The antibody Fv studied here covers a surface of helices and neighbouring loops, part charged and part hydrophobic, on a TerB family tellurite resistance protein from Cryomorphaceae. All structures and effects come from computer prediction, and real binding may differ.

Target: MIEIKKAFQKLTEDELNQLLDTPVWMALLAAHVGDGKVSEDERAEAVKLAHLRTFTSQKSLREFYALVDQRFETRFDLLLKRVPKKHEDSVVFIEAQVKRGHALLLKVDPDLAIDMEDSLESFYKHVFNADKSFFQYFALPIFSARLDKHSKYDFDEGGD

Starting design: VH: EVKLEESGAELVRPGASVTLSCAASGYTFIYHFMHWVKQPPVGGLEWIGTLNPRKGYTAYNQNFKGRATLTADKSSSTAYMELRSLTSEDSAVYYCTRLGYRFSGGNPSLVLDYWGQGTSVTVSS VL: DIQMTQSPSSLSASLGGKVTITCQSSQDVAGFLGWYQHKPGKGPRLLIHYGTTLQPDIPSRFSGSGSGRDYSFSISNLEPEDTATYYCLQLLSLPWTFGAGTKLELK

Here is the predicted structure of the unmutated complex.
Amino acid sequence: MIEIKKAFQKLTEDELNQLLDTPVWMALLAAHVGDGKVSEDERAEAVKLAHLRTFTSQKSLREFYALVDQRFETRFDLLLKRVPKKHEDSVVFIEAQVKRGHALLLKVDPDLAIDMEDSLESFYKHVFNADKSFFQYFALPIFSARLDKHSKYDFDEGGD
Amino acid sequence: EVKLEESGAELVRPGASVTLSCAASGYTFIYHFMHWVKQPPVGGLEWIGTLNPRKGYTAYNQNFKGRATLTADKSSSTAYMELRSLTSEDSAVYYCTRLGYRFSGGNPSLVLDYWGQGTSVTVSS
Amino acid sequence: DIQMTQSPSSLSASLGGKVTITCQSSQDVAGFLGWYQHKPGKGPRLLIHYGTTLQPDIPSRFSGSGSGRDYSFSISNLEPEDTATYYCLQLLSLPWTFGAGTKLELK
């Protein structure tokens, strides 16, 4: 509790809520990129994944996912109602929400924020159960502006 | 001071390939996506693609997919674009540009905040 | 793909005057829109981000407004240095797309 509060101390309540909704927006994006409809199976898979993250994530992220899980199912249903009905409008709308939430990691403690970025990328890939190609269009380099050379994570050597 | 230094002008034959370079300095290279933009002699700017130098992720405009390849060398902080199977329609000025990040009253914004001077590519028979 | 319709394609205006350029996107870009100045022989220069917010070193005679699908860009108190081509760019959804550009010339 105290550790997560410190990590998010630069976020307003609204910003924190946007960040906590980001896994929901990612699940909605994954569902809408397909055929523009959210199936009950897709909903159930997203709820299950969010719950699994509370104990399968690395220790530093379990508190974050605990907060996400507490409200995931309710937020999924509520946020889905806000999505425009027209398929092309729905995808663009959801992309904006994902980008907004993802950008808030720039205001999170850097050590946690890098772990969160990698975890959210993994969440999107898992929910979509697809290859990485679609995520490349949404995995923008928001953390490319952050310096964290102290992490135990190795930088991926792609492009070298 | 952020600088993007692009390679010099290129004169190439149709069907050939060219590799353009963009040497970055004044910031941490791997923390910013590098984008490439085409300016033909007539007409406006066209986005080519992007590369994440930290993870090697790329995305391309469909008009260039299969002909353009974006890479980077982390040790020299240099981004590269290879264009293959050149035609006269590829004659243009090519810019590298850095993805940056801003907030506007709490709203996130993406920007292309620094640009190279451009590399002129001329494809002549 | 998001289409950007920029208007007009060219402008001629007097020193000290004011001009306005518009961009309309085919879909709501949610403020992920920037305005750029481009002069021959140089790379483009970022003027305005998020549709409305001036970059720190850009004079206040440049302004941007709009939201959703409709954005406007204005230059007041025109100076000779403002002769350039101006572009909007949406940065929401790949492929990122520019408006066709507006050439501004001063009389």

H: and L: mark the binder's heavy and light chains, each numbered sequentially; residues without a prefix belong to the target.

What happens with H:Tyr57Phe and H:Pro108Trp? The pair is predicted to impair binding severely. H:Tyr57 in CDR-H2 hydrogen-bonds to Glu121, and H:Pro108 in CDR-H3 rests on Arg100 and Ala103. The variant has no reliable placement, so the missing hydroxyl and the bulky tryptophan are both suspects.

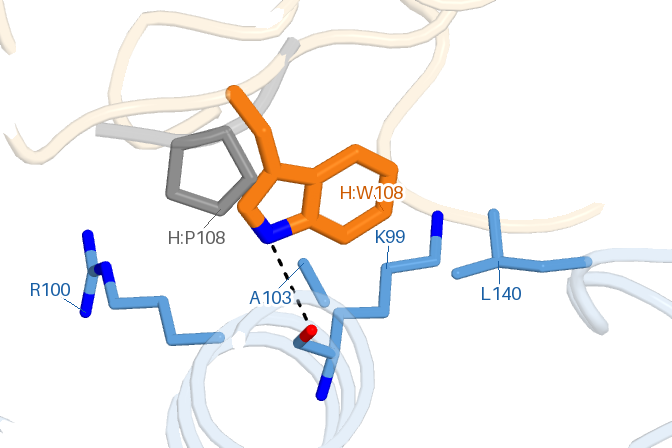
H:Pro108Trp near Lys99, Arg100, Ala103 and Leu140, with the old side chain gray, the new one orange and target residues blue. The close-ups each come from a single predicted structure, whose polar contacts are dashed; the text goes by what most predictions agree on, which may be fewer bonds.

What does H:Lys55Arg do? This variant is expected to be a much weaker binder. The CDR-H2 lysine forms salt bridges with Asp118 and Glu121, whereas arginine leaves the docking uncertain. The charge is unchanged, so side-chain shape probably matters.

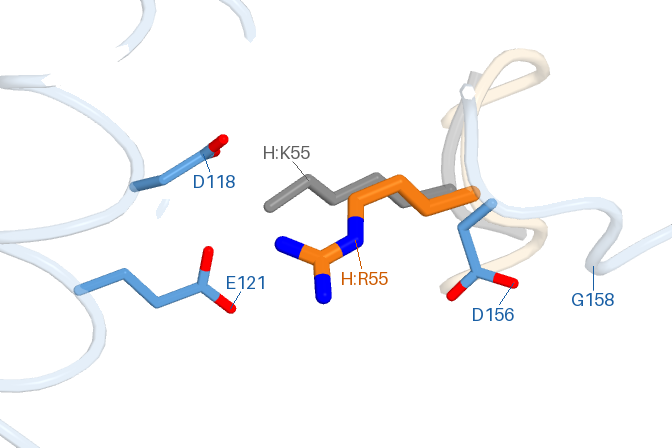
H:Lys55Arg overlaid on the earlier pose, with Asp118, Glu121, Asp156 and Gly158.

How do H:Tyr31Arg, H:Phe33Gln and H:Gly100Ser fare? Together they are predicted to improve binding, and all three are carried forward. In CDR-H1, H:Arg31 gives up the tyrosine's packing on Leu147 and Phe155, keeps the backbone hydrogen bond with Ala145 and gains a salt bridge with Asp148. H:Gln33 only grazes Ala139, Leu140 and Pro141, where phenylalanine packed, and H:100 in CDR-H3 makes no lasting contact either way. The new charge pair may help, but the pose shifts and no mutation can be credited alone.

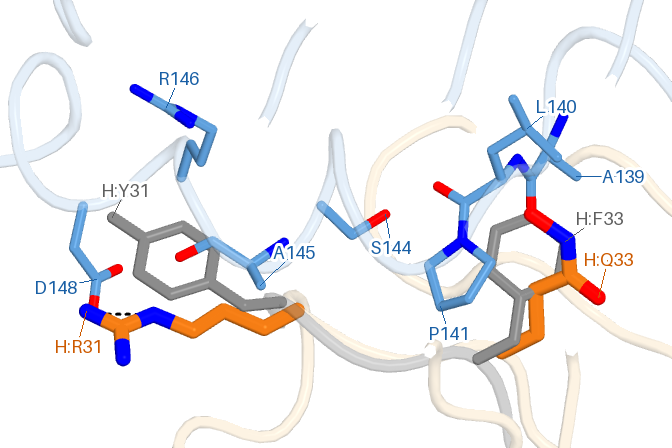
H:Tyr31Arg and H:Phe33Gln beside Ala139 to Pro141, Ser144 to Arg146, and Asp148.

What comes of H:Arg31Thr, H:Tyr57Arg and H:Phe103Asn? They are expected to hurt badly, and no dependable complex emerges. Threonine cannot form the Asp148 salt bridge, arginine brings positive charge near Lys125, and asparagine replaces a CDR-H3 ring lying on Ala103, Leu106 and Lys107. Any of these could contribute.

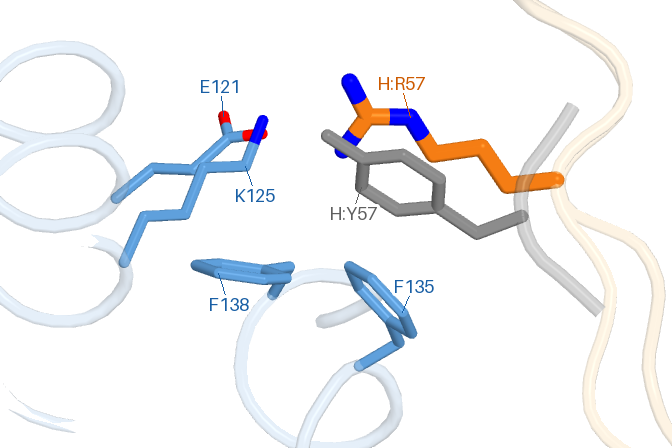
H:Tyr57Arg overlaid on the earlier pose, with Glu121, Lys125, Phe135 and Phe138.

What about H:Arg31Ile, H:Arg54Tyr and H:Tyr101Arg? This step is predicted to weaken binding greatly, leaving the binder's position unclear. It removes the charges that pair H:Arg31 with Asp148 and H:Arg54 with Asp118. It also puts a charge where H:Tyr101 meets Ala103, Leu106, Leu140 and Ile142, a hydrophobic patch unlikely to suit one.

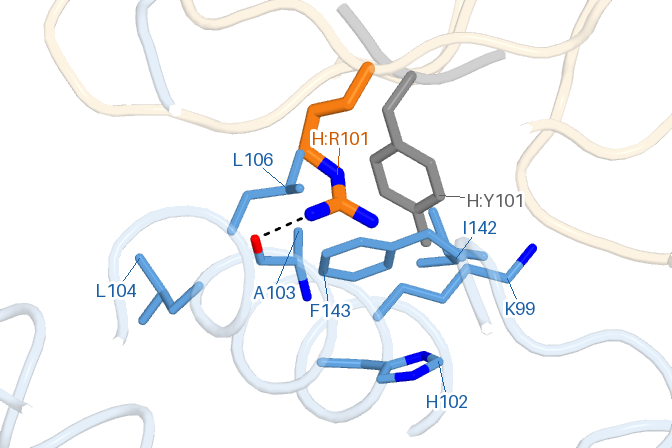
H:Tyr101Arg among Lys99, His102, Ala103, Leu104, Leu106, Ile142 and Phe143.

What follows from H:Pro108Phe with L:Asp28Arg? A far weaker binder is expected. The proline packs against Arg100 and Ala103, while L:Asp28 in CDR-L1 just brushes Val92; the variant's contacts cannot be trusted. As with tryptophan, an aromatic ring at H:108 may crowd the helix or alter the loop, though neither is tried alone.

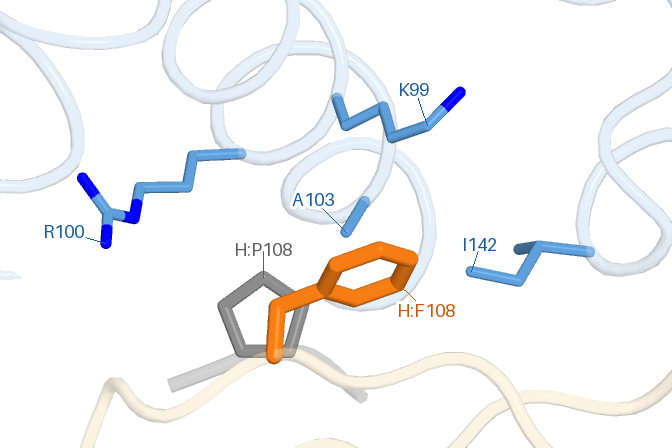
H:Pro108Phe overlaid on the earlier pose, with Lys99, Arg100, Ala103 and Ile142.

How do H:Tyr57Glu and L:Gln27Leu compare with the best design so far? They are predicted to strengthen binding, and both stay. The tyrosine hydrogen-bonds to Glu121 and Lys125 and packs on Phe135; glutamate instead forms a salt bridge with Lys125, despite sitting near the like-charged Glu121. L:Leu27 covers Glu88 and Val92 as glutamine does, perhaps suiting the valine better. The pose also moves and H:Ala59 meets Gln136, so the gain may have several sources.

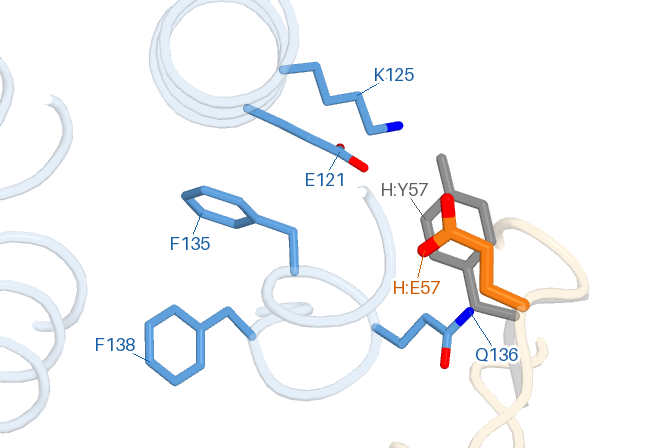
H:Tyr57Glu with Glu121, Lys125, Phe135, Gln136 and Phe138.

What is the effect of H:Phe103Ile and L:Leu94Phe? Predicted binding is about the same, so neither is adopted. Isoleucine holds on to Leu106 and Lys107 but loses Ala103, and L:Phe94 in CDR-L3 has only slight contact with Tyr137, on which leucine packs. H:103 seems to tolerate a nonaromatic hydrophobic side chain.

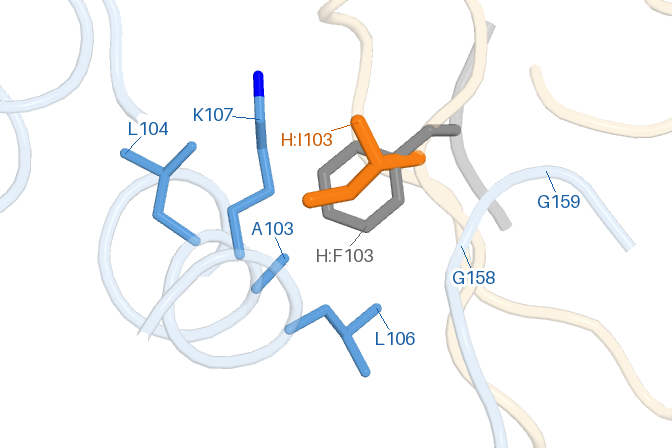
H:Phe103Ile, with the old binder overlaid on the new pose, near Ala103, Leu104, Leu106, Lys107, Gly158 and Gly159.

What does H:Lys55Arg do in the best design so far? It is predicted to impair binding. Arginine keeps the salt bridge to Asp118 but loses the one to Glu121, and a new hydrogen bond from H:Glu57 to Ser133 evidently does not compensate. Lysine appears better shaped to engage both acids, consistent with the earlier result.

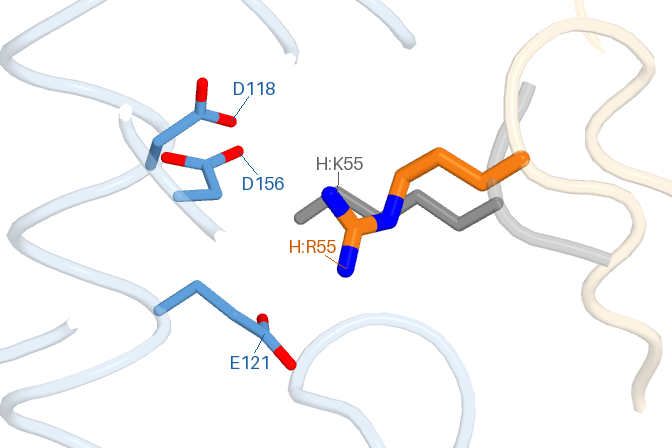
H:Lys55Arg beside Asp118, Glu121 and Asp156.

How does the design respond to H:Ile30Phe and H:Tyr101Phe? Binding is predicted to weaken sharply. H:30 in CDR-H1 loses its faint contact with Asp148, and H:Phe101 keeps Ala103, Leu106 and Pro141 but loses Leu140. The binder shifts, separating H:Ala59 from Gln136 and L:Leu94 from Tyr137. These modest losses do not fully explain the drop.

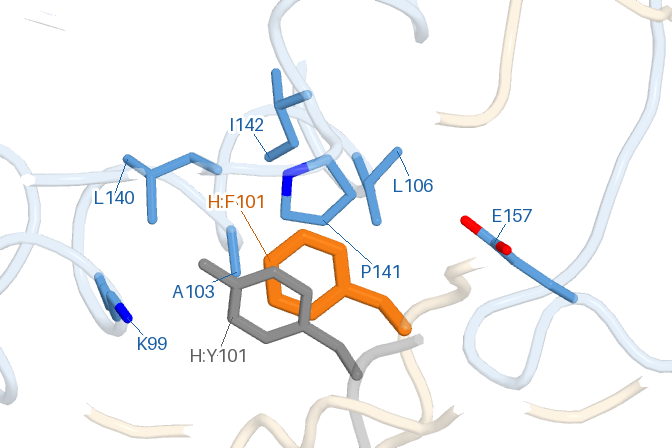
H:Tyr101Phe among Lys99, Ala103, Leu106, Leu140, Pro141, Ile142 and Glu157.

What happens with H:Leu110Glu? The variant is expected to be a stronger binder and becomes the best design so far. Leucine at this CDR-H3 position simply lies against Lys99, whereas glutamate forms a salt bridge with it. The backbone of L:Leu91 also gains a hydrogen bond to Lys99, though H:Ala59 leaves Gln136. Matching the lysine's charge is the likely benefit.

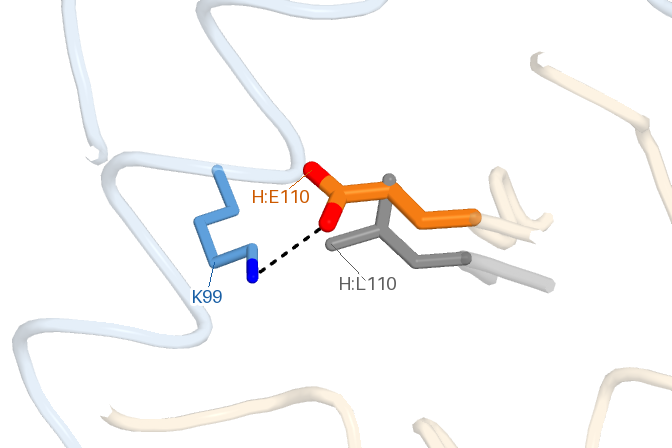
H:Leu110Glu next to Lys99.

What do H:Leu51Ile, H:Arg54Lys and L:Phe32Glu bring? They are expected to hurt considerably, with no well-defined binding mode. H:Leu51 in CDR-H2 has no regular target partner, but H:Arg54 pairs with both Glu117 and Asp118, which lysine may span less well. Glutamate also removes the CDR-L1 ring lying on Ala96 and Lys99. The effects cannot be separated.

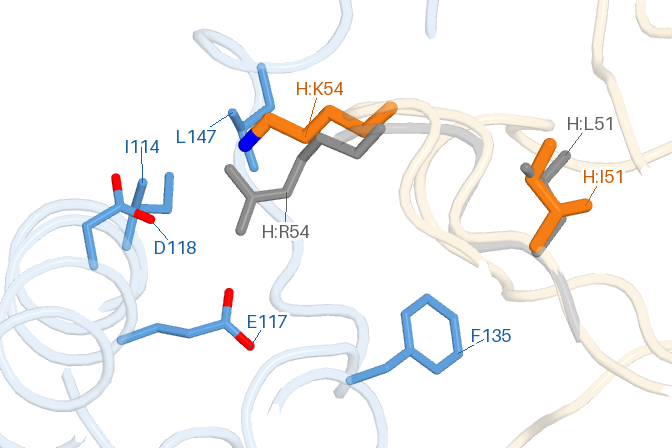
H:Arg54Lys and H:Leu51Ile overlaid on the earlier pose, with Ile114, Glu117, Asp118, Phe135 and Leu147.

What results from H:Tyr27Ile and L:Ser93Thr? Expected binding hardly changes, and the pair is set aside. Neither residue at H:27 in CDR-H1 stays in contact with the target, and threonine's hydroxyl preserves the CDR-L3 hydrogen bond to Glu95. The pose shifts and L:Leu92 stops packing on Glu95, with no clear net cost.

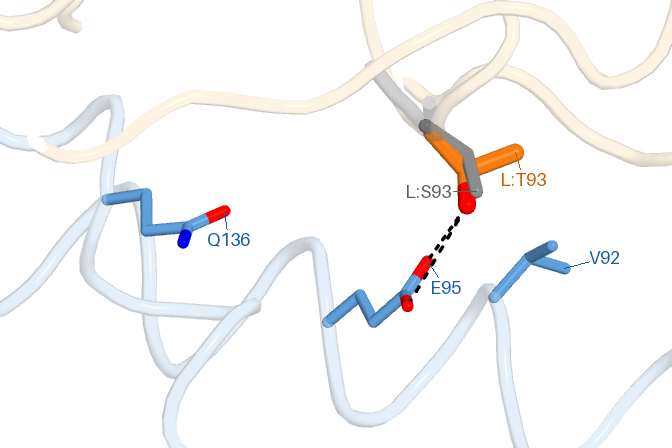
L:Ser93Thr with Val92, Glu95 and Gln136.

How do H:Asn52Asp and L:Asp28Gln fare? They are predicted to weaken binding. H:52 in CDR-H2 has no consistent target contact before or after, and L:28 still only skims Val92. The pose changes, but the contacts offer no explanation.

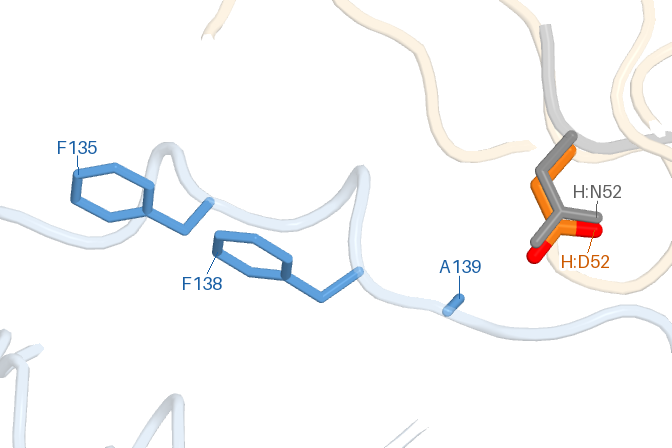
H:Asn52Asp near Phe135, Phe138 and Ala139.

The best design overall carries H:Tyr31Arg, H:Phe33Gln, H:Tyr57Glu, H:Gly100Ser, H:Leu110Glu and L:Gln27Leu, and is expected to be a much stronger binder than the start.

Final design: VH: EVKLEESGAELVRPGASVTLSCAASGYTFIRHQMHWVKQPPVGGLEWIGTLNPRKGETAYNQNFKGRATLTADKSSSTAYMELRSLTSEDSAVYYCTRLSYRFSGGNPSEVLDYWGQGTSVTVSS VL: DIQMTQSPSSLSASLGGKVTITCQSSLDVAGFLGWYQHKPGKGPRLLIHYGTTLQPDIPSRFSGSGSGRDYSFSISNLEPEDTATYYCLQLLSLPWTFGAGTKLELK

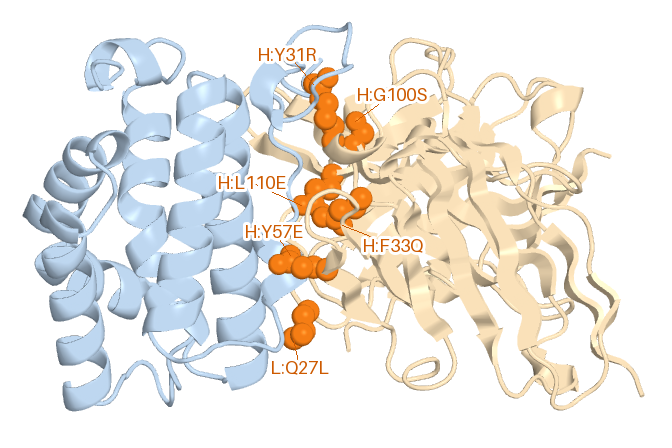
The final complex, with the target pale blue, the binder pale orange and side chains that differ from the start as orange spheres.

For this target, the predictions favor matched charges alongside hydrophobic packing. The clearest preferences, each tested alone, are glutamate over leucine at H:110, facing Lys99, and lysine over arginine at H:55, between Asp118 and Glu121. H:Arg54 pairs with Glu117 and Asp118, H:Arg102 with Asp160, and L:Arg69 with Asp89. H:Arg31 and H:Glu57 arrive in favorable steps, but their salt bridges are not among the final model's firm contacts.

The packing comes from H:Tyr101 and a hydrophobic H:103 on Leu106, compact H:Pro108 on Arg100 and Ala103, and L:Leu27, L:Phe32 and L:Leu92 along the helix from Glu88 to Lys99. A small hydroxyl side chain at L:93 suits Glu95. Judging from combined mutations only, the predictions disfavor aromatic bulk at H:108, replacing H:Arg54 or H:Tyr101, and polar side chains at H:103 or L:32.